Q: What chemical problem does this site pose for a binder?

A: The target, a DUF2059 domain-containing protein from candidate phyla bacteria, presents a mostly helical surface where oily side chains lie among glutamates and lysines. A binder has to cover the oily parts without leaving charged groups cut off from both water and a partner. All structures and binding outcomes here are predictions from modeled interfaces, not measurements.

Q: Here is the target: MDIDYSKIEAELVEELALAGLPQPKREELLGKMLEALLKRIFMDTMERLGEKGMTEYESLIETEPSEAAVGKFLEEHIPNYGAFVQDIVDQFKKDIKAVAA

And here is the starting binder, a nanobody: DVQLVESGGGLVQAGGSLGLSCAASGTISSINIMGWYRQAPGKQREMVATSVSGYTTRYADSAKGRFTISRDNAKNTVYLQMNSLKPEDTAVYYCNYLFLSKSLYIGMYWGQGTQVTVSS

The two are predicted to dock like this:
């Protein structure tokens, strides 16, 4: 099934034991983790596109495209893009748990 | 149909203040980073401040204590209040919007930039 990004926040809170923290601290850590995660997804996506794909992506963004157009581009260059992102999210969670151990 | 509309730049004397705003139009996304970057002539673009979906904010050392980022999630708009401006703050300021869609598509958009000029 498709992974809803609204679940990503809940998964981070639950799997990384943030729920026991006071709300201000939980929100601070969640925000830092989400920032790191989105940047990682973006960087890994650009790496997978390669130099040519990155150039095409940049040209597309200059046209102020819809979210659907961006999605179409990503699916064309990285089949099953949602699964690609899910793998990045899963590895990100593993990396955080490994550092916390 | 994602567009970033920036406003608020201009000319101001050293010690003065300016407020910038950037509204992102299009489909609302719950996980996003909106932020401000700047580029002075002959320099590389640098981060000034970021806001992660209203959870946290980060500032470059040069901005701490003088600049405040805030956002209105309902309007998908980010603001940068710049106080105690210095000539070194002169640059084109760019809004940046990085988001993850419900279908897990990553997107990054830049505004066209707004000039901020601080005269001595």
């Amino acid at each position: 099934m498709d992974i809803d990004y609204s679940k990503i926040e809940a998964e981070l809170v639950e799997e990384l034991a943030l729920a026991g923290l006071p709300q201000p601290k939980r929100e601070e850590l969640l925000g830092k983790m989400l920032e790191a995660l989105l940047k990682r997804i973006f960087m890994d996506t650009m790496e997978r596109l390669g130099e040519k794909g990155m150039t095409e992506y940049e040209s597309l963004i200059e046209t102020e495209p819809s979210e659907a157009a961006v999605g179409k581009f990503l699916e064309e260059h990285i089949p099953n893009y949602g699964a690609f992102v899910q793998d990045i999210v899963d590895q990100f969670k593993k990396d955080i748990k490994a550092v916390a151990a | 149909d994602v567009q970033l509309v920036e406003s608020g730049g201009g000319l101001v004397q050293a010690g003065g203040s300016l407020g910038l705003s950037c509204a992102a139009s299009g489909t609302i996304s719950s996980i996003n980073i909106m932020g401000w970057y700047r580029q002075a002539p002959g320099k590389q673009r640098e981060m000034v401040a970021t806001s992660v979906s209203g959870y946290t904010t980060r500032y470059a050392d040069s901005a701490k204590g003088r600049f405040t980022i805030s956002r209105d999630n309902a309007k998908n708009t980010v603001y940068l209040q710049m106080n105690s401006l210095k000539p070194e703050d002169t640059a084109v300021y760019y809004c940046n919007y990085l988001f993850l869609s419900k279908s897990l598509y990553i997107g990054m958009y830049w505004g066209q930039g707004t000039q901020v000029t601080v005269s001595s």

Numbering runs sequentially along each chain, without an antibody scheme. What happens with asparagine in place of the binder's Tyr55, in CDR2, and phenylalanine in place of Leu104, in CDR3?

A: The predicted effect is strongly negative. Tyr55 hydrogen-bonds to target Glu9 and lies against Glu27, Leu30 and Leu34, whereas the short asparagine finds no lasting partner. Phe104 keeps target Ile3 and Gly82, loses Val85, and reaches Met1, Asp2 and Tyr81. Either change could be responsible.

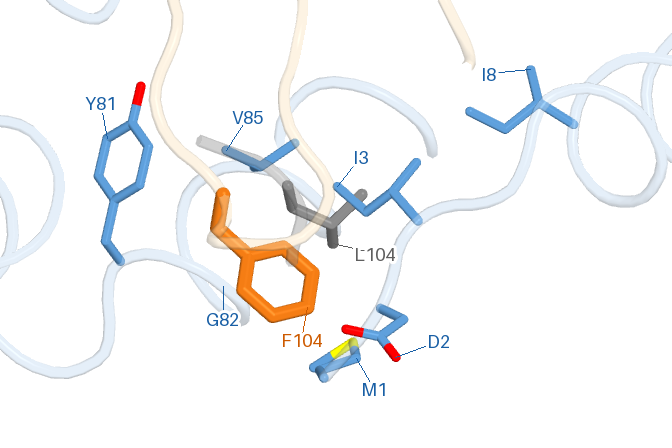
Phenylalanine in place of Leu104 near target Met1, Ile3, Tyr81 and Gly82, with the old side chain gray, the new one orange and target residues blue. The close-ups each come from a single predicted structure, whose polar contacts are dashed; a bond that most other predictions lack is treated as absent in the text.

Q: What about phenylalanine in place of Leu104 with arginine in place of Ser29, in CDR1?

A: This pair has a large negative predicted effect. In the starting design, Ser29 only grazes target Tyr5, and Leu104 rests on Ile3, Gly82 and Val85. The variant has no reliable modeled placement, so contacts cannot explain the loss.

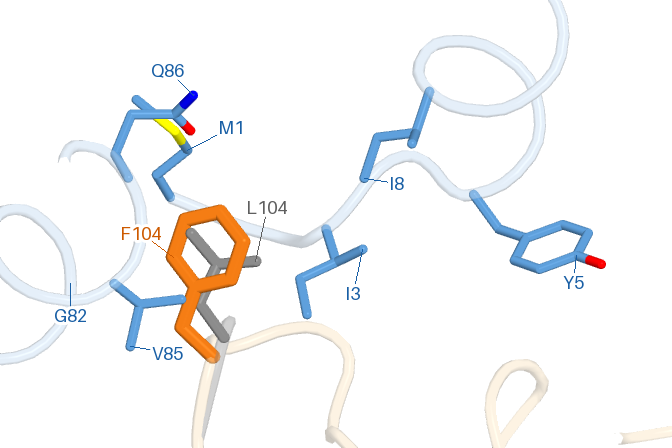
Phenylalanine in place of Leu104, with target Ile3, Gly82 and Val85.

Q: And proline in place of Leu100 with tryptophan in place of Tyr109, both in CDR3?

A: The predicted effect is negative by a wide margin. Leu100 normally meets target Tyr5, Leu38 and Ile41, while Tyr109 covers Ile61 and hydrogen-bonds to the Pro65 backbone. Proline restricts a loop and tryptophan needs extra room, but the variant's position is too uncertain to test either explanation.

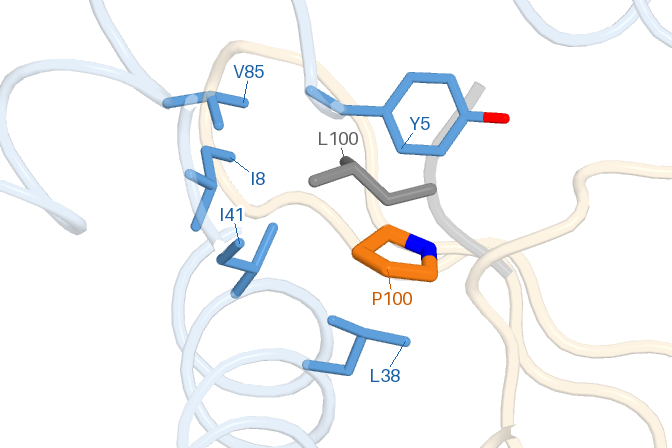
Proline in place of Leu100, overlaid on the earlier design's pose near target Tyr5, Leu38 and Ile41.

Q: How does glutamate in place of Ile31, in CDR1, fare with arginine in place of Tyr105, in CDR3?

A: Their predicted effect is strongly negative. Ile31 sits against target Tyr5, Leu34 and Leu38, and Tyr105 against Gly71, Leu74, Glu75 and Tyr81. Both substitutions bring charge to largely nonpolar surroundings, which may be costly, though no dependable complex emerges to show it.

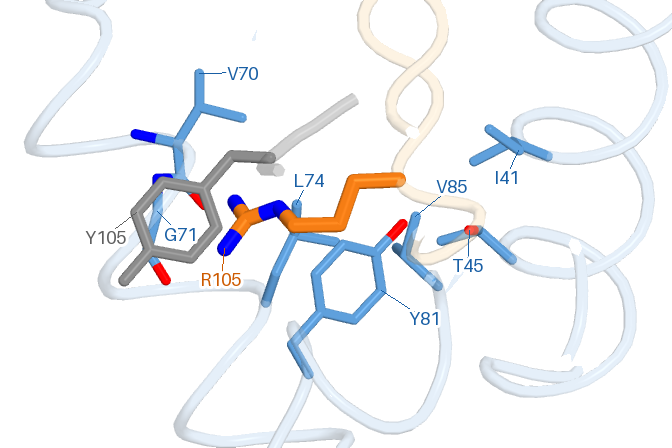
Arginine in place of Tyr105, overlaid on the earlier design's pose near target Gly71, Leu74 and Tyr81.

Q: What of phenylalanine in place of Met108 and valine in place of Tyr109, toward the end of CDR3?

A: The design has a large negative predicted effect. Phe108 touches target Phe42, Tyr57 and Ile61 but lacks the backbone hydrogen bond that Met108 makes to Tyr57. Val109 gives up tyrosine's hold on Ile61 and Pro65. Hydrogen bonds appear elsewhere, but the binder's Tyr55 also loses target Glu9, suggesting that the disturbance spreads.

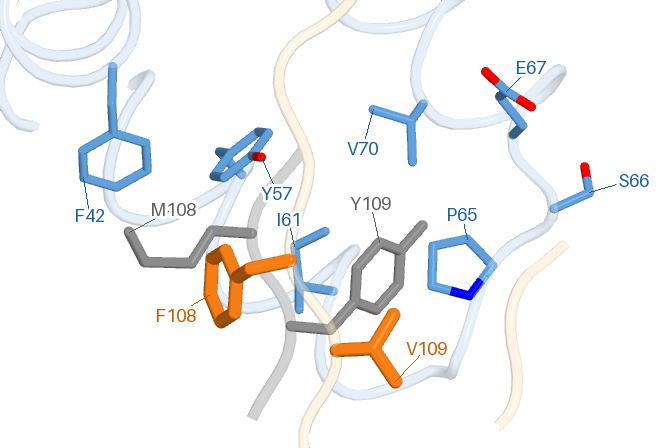
Phenylalanine in place of Met108 and valine in place of Tyr109, with target Phe42, Tyr57, Ile61 and Pro65.

Q: Suppose the binder has glutamate in place of Tyr55 and leucine in place of Tyr109?

A: The predicted effect is heavily negative. Glu55 makes no stable contact, perhaps because target Glu9 and Glu27, which tyrosine touches, repel it. Leu109 retains target Ile61 but loses Pro65 and the hydrogen bond there. The two costs cannot be separated.

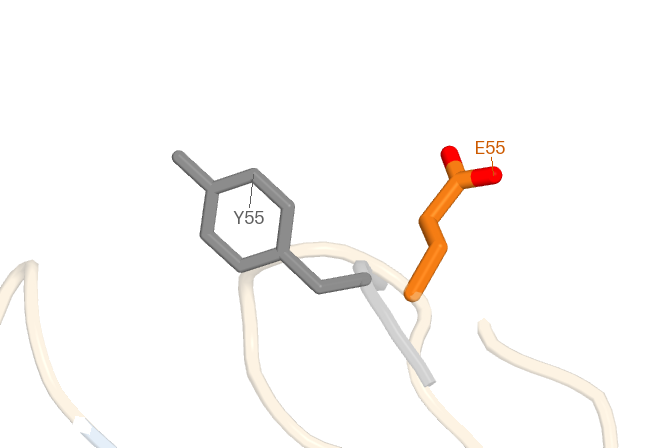
Glutamate in place of Tyr55, with the old binder overlaid on the new pose and no target residue close enough to draw.

Q: What does phenylalanine in place of Leu104 do by itself?

A: Its predicted effect is negative, so the starting sequence remains the best design so far. The ring keeps leucine's contacts with target Ile3, Gly82 and Val85 and adds Met1, while binder Ser101 and Lys102 gain backbone hydrogen bonds. These contacts do not explain the decline; the smaller, branched leucine may simply fit better.

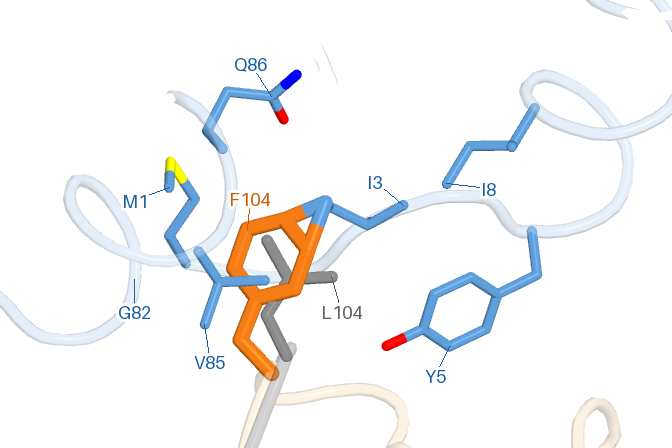
Phenylalanine in place of Leu104, with target Met1, Ile3, Gly82 and Val85.

Q: And asparagine in place of both Tyr55 and Arg58, in CDR2?

A: The predicted effect is about neutral, and neither is kept. Asn55 again loses tyrosine's contacts. Arg58 forms a salt bridge with target Glu35 but sits near the like-charged Lys39; Asn58 instead hydrogen-bonds to Lys32 and Glu35. Both changes may be harmless, or one may offset the other.

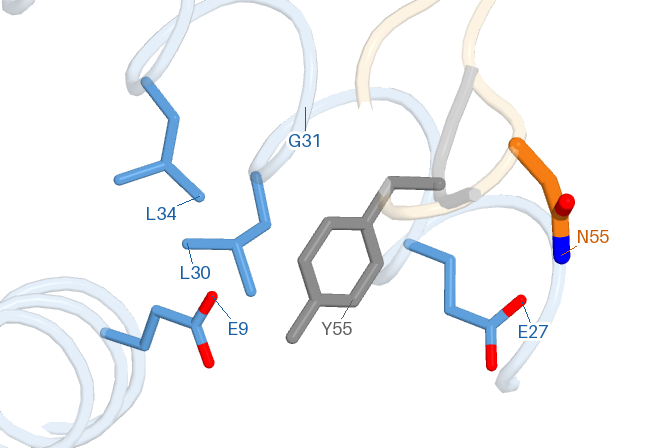
Asparagine in place of Tyr55, with target Glu9, Glu27, Leu30 and Leu34.

Q: What about tryptophan in place of Ile31?

A: The predicted effect is positive, and this becomes the best design so far. Tryptophan keeps isoleucine's contacts with target Tyr5 and Leu34, trades Leu38 for Ile8 and Leu37, and hydrogen-bonds to Glu9. A broad nonpolar ring carrying an NH donor plausibly suits an oily patch with an acidic rim. Binder Leu100 also reaches target Val85, and Lys102 pairs its backbone with that of target Ile3.

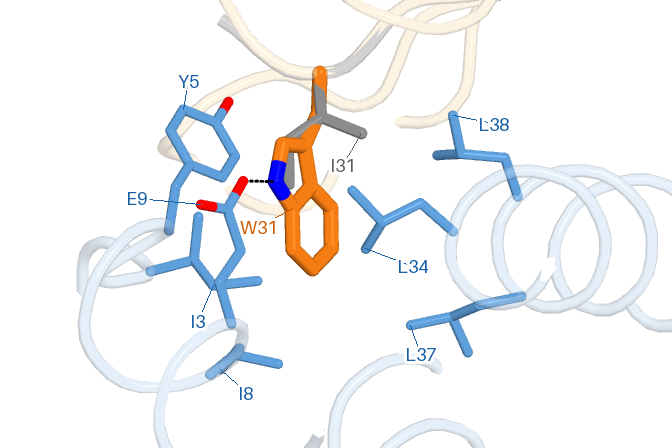
Tryptophan in place of Ile31, with target Tyr5, Ile8, Glu9, Leu34 and Leu37.

Q: With Trp31 carried forward, what follows from isoleucine in place of Leu100 and lysine in place of Gly107, in CDR3?

A: A large negative predicted effect. Beforehand, Leu100 touches target Val85 and makes a backbone hydrogen bond to Tyr5, while Gly107 just brushes Tyr57. Branching near the backbone or a long charged side chain could disturb this loop, but the variant cannot be placed reliably enough to tell.

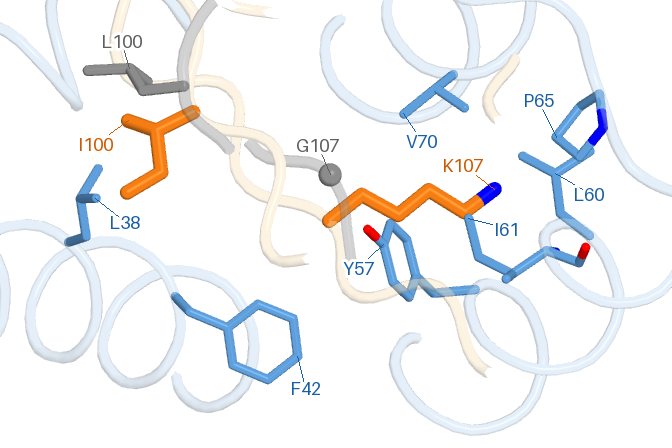
Isoleucine in place of Leu100 and lysine in place of Gly107, overlaid on the earlier design's pose near target Leu38, Tyr57 and Val70.

Q: How about aspartate in place of Ser29 and phenylalanine in place of Leu98, in CDR3?

A: Here the predicted effect is strongly negative. Ser29 now hydrogen-bonds to target Tyr5, and aspartate loses that link. Phe98 meets the same target residues as leucine: Leu38, Lys39 and Phe42. Binder Trp31 and Leu100 lose packing against target Glu9 and Val85 respectively, so one or both substitutions may unsettle neighboring contacts.

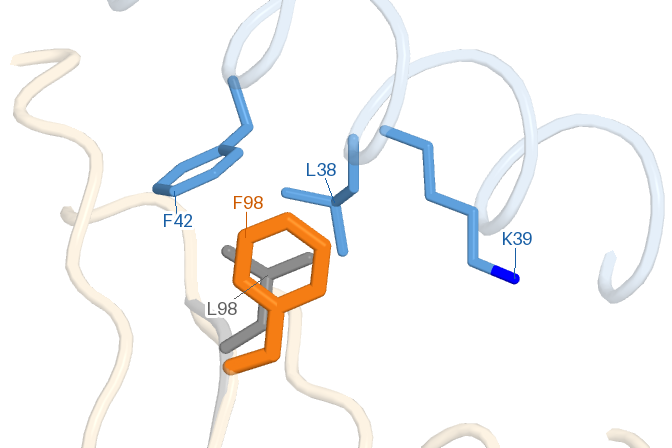
Phenylalanine in place of Leu98, with target Leu38, Lys39 and Phe42.

Q: And arginine in place of Ser30, in CDR1, with leucine in place of Tyr105?

A: Together they have a positive predicted effect, making this the best design so far. Where serine only skims target Tyr5, Arg30 lies against it, hydrogen-bonds to Ser6 and forms a salt bridge with Glu9. Leu105 keeps target Gly71 and Tyr81 and exchanges Leu74 for Glu67. Binder Trp31 also gains target Ile3 and Leu38. The charge pairing is an attractive explanation, but neither substitution is tested alone.

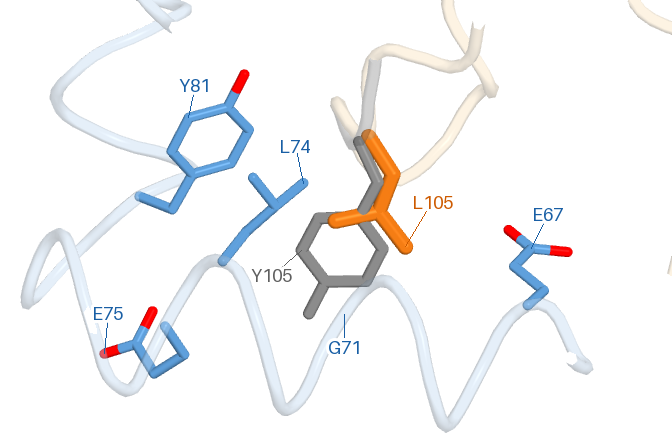
Leucine in place of Tyr105, with target Glu67, Gly71, Leu74 and Tyr81.

Q: Keeping Arg30 and Leu105, what happens with isoleucine in place of Trp31?

A: The predicted effect is large and negative. Tryptophan spans target Ile3, Tyr5, Ile8, Glu9, Leu34, Leu37 and Leu38, but isoleucine holds only Tyr5 and cannot bond to Glu9. Binder Leu100 and Lys102 lose contacts too, suggesting that the ring helps seat CDR3.

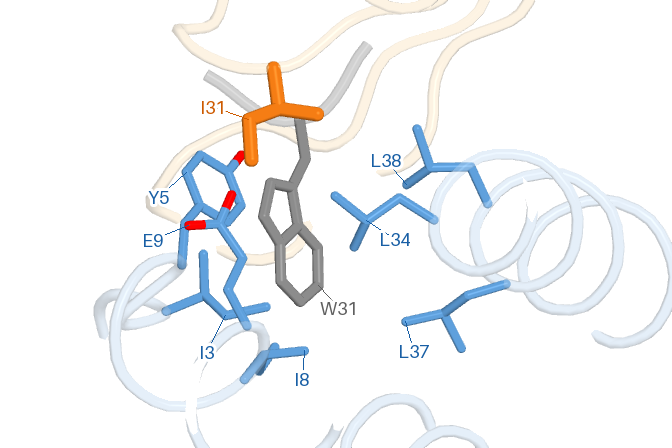
Isoleucine in place of Trp31, with target Tyr5, Ile8, Glu9, Leu34 and Leu37.

Q: What about lysine in place of Tyr55?

A: The predicted effect is essentially neutral, so tyrosine stays. Lysine loses the hydrogen bond to target Glu9 but forms a salt bridge with Glu27, and its hydrocarbon stem still lies along Leu30, Gly31 and Leu34. It looks like an even trade.

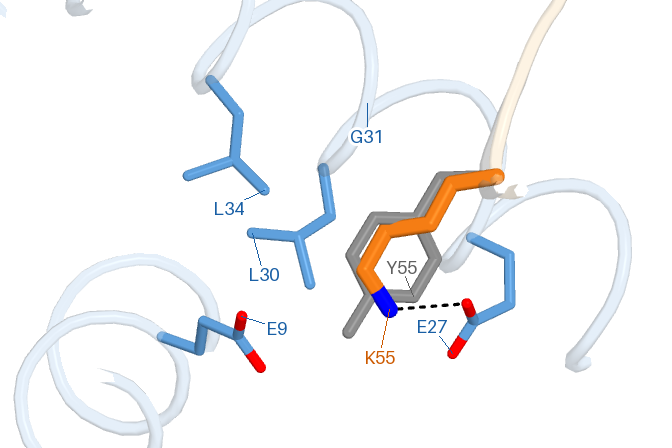
Lysine in place of Tyr55, with target Glu27, Leu30, Gly31 and Leu34.

Q: And isoleucine in place of Trp31 together with asparagine in place of Arg58?

A: The predicted effect is negative. Ile31 retains only target Tyr5 and Leu34 from tryptophan's patch, and Asn58 replaces the salt bridge to target Glu35 with a hydrogen bond. The decline is smaller than with Ile31 alone, which hints that asparagine helps in this setting.

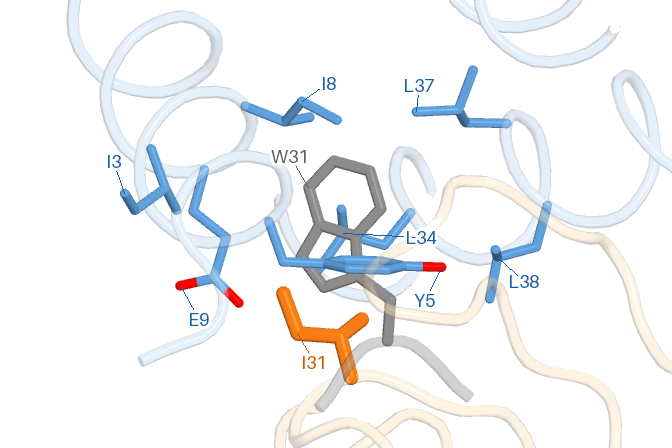
Isoleucine in place of Trp31, with target Tyr5, Glu9, Leu34 and Leu38.

Q: What does phenylalanine in place of Tyr55 do?

A: Its predicted effect is about neutral, and it is not kept. Without the hydroxyl, the hydrogen bond to target Glu9 disappears, but the ring still rests on Glu9, Glu27, Gly31 and Leu34. That bond therefore seems dispensable.

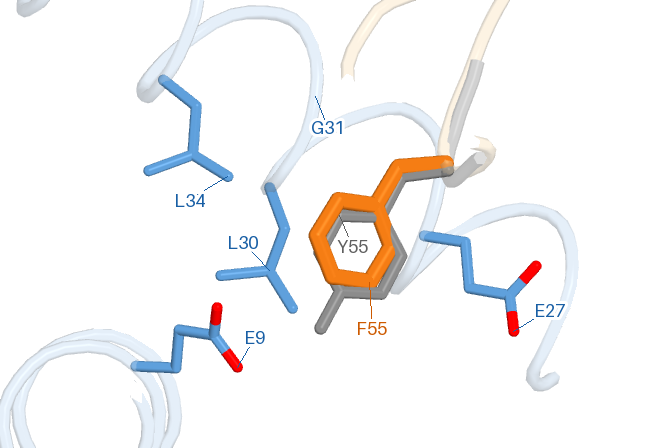
Phenylalanine in place of Tyr55, with target Glu9, Glu27, Gly31 and Leu34.

Q: How does asparagine in place of Arg58 fare with phenylalanine in place of Gly107?

A: The predicted effect is positive, and both enter the best design so far. Asn58 hydrogen-bonds to target Glu35, giving up arginine's salt bridge but also its charge beside Lys39. Phe107 reaches target Glu67 and Val70, which glycine has no side chain to cover, and binder Leu100 gains target Ile41. Added packing and reduced repulsion may both contribute, though their shares are unknown.

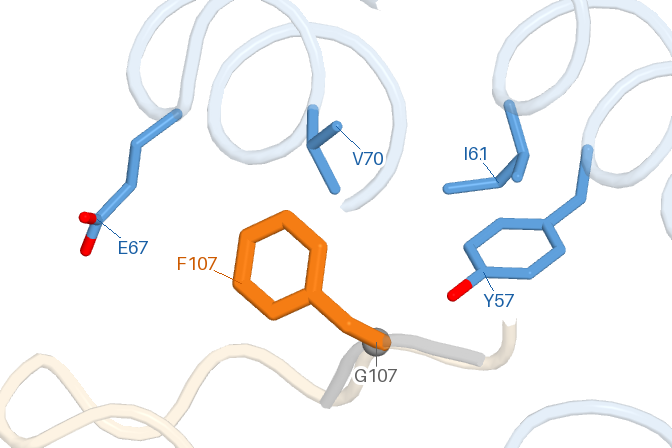
Phenylalanine in place of Gly107, with target Tyr57, Glu67 and Val70.

Q: From there, what about tryptophan in place of Leu98 and phenylalanine in place of Leu105?

A: That gives a strongly negative predicted effect. Trp98 reaches nothing beyond leucine's target partners, Leu38, Lys39 and Phe42. Phe105 keeps target Gly71 and Tyr81 and swaps Glu67 for Leu74. Binder Gln3 loses target Glu64, and binder Asp1 approaches the like-charged target Glu67. The extra bulk may shift the nanobody, but neither ring can be singled out.

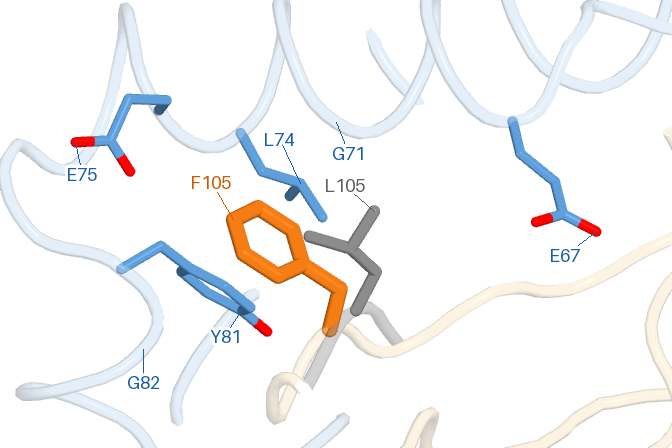
Phenylalanine in place of Leu105, with target Glu67, Gly71, Leu74 and Tyr81.

Q: And lysine in place of Phe107 with valine in place of Met108?

A: The predicted effect is negative and large. The pair removes the ring covering target Glu67 and Val70, along with the methionine that touches Phe42 and bonds through its backbone to Tyr57. No trustworthy arrangement emerges for the variant, so lost packing is only a possible cause.

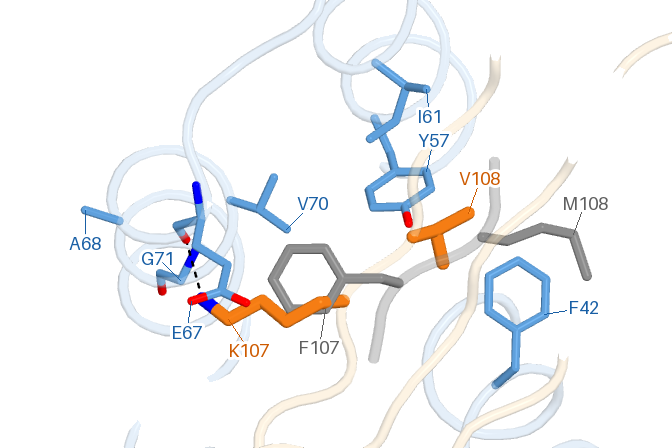
Lysine in place of Phe107 and valine in place of Met108, with target Phe42, Tyr57, Glu67 and Val70.

Q: Which design is best overall?

A: The one with arginine in place of Ser30, tryptophan in place of Ile31, asparagine in place of Arg58, leucine in place of Tyr105 and phenylalanine in place of Gly107. Its interface is modeled with confidence, and relative to the start the predicted effect is strongly positive.

Its sequence is: DVQLVESGGGLVQAGGSLGLSCAASGTISRWNIMGWYRQAPGKQREMVATSVSGYTTNYADSAKGRFTISRDNAKNTVYLQMNSLKPEDTAVYYCNYLFLSKSLLIFMYWGQGTQVTVSS

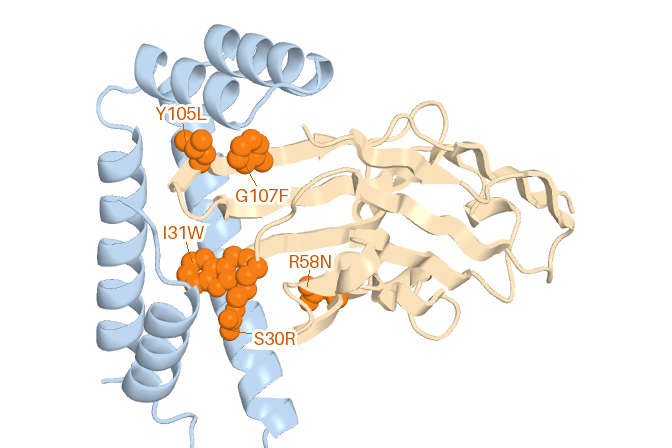
The whole final complex, with the target pale blue, the binder pale orange and side chains that differ from the start as orange spheres.

Q: What does this target want from a binder?

A: Most clearly, the predictions favor tryptophan at binder position 31, covering the oily patch around target Tyr5, Ile8 and Leu34 while bonding to Glu9. They also favor a nonpolar CDR3, with leucines at 98, 100, 104 and 105, Ile106, Phe107 and Met108 spread over the surface that includes target Leu38, Ile41, Phe42, Val70 and Val85. At the charged margins, they favor binder Arg30 beside target Glu9 and a neutral Asn58 near target Glu35 and Lys39, although these, like Leu105 and Phe107, enter the best design only in pairs. Binder position 55 is permissive, accepting tyrosine, phenylalanine or lysine.

The predictions argue against returning to isoleucine at binder position 31 or enlarging Leu104 to phenylalanine. On evidence from paired substitutions only, they also discourage aromatic rings at 98, acids at 29, 31 or 55, positive charge at 105 or 107, and replacing Ser29, Leu100, Met108 or Tyr109. Extra bulk appears to pay where it covers unused target surface, but more contacts alone do not guarantee stronger predicted binding.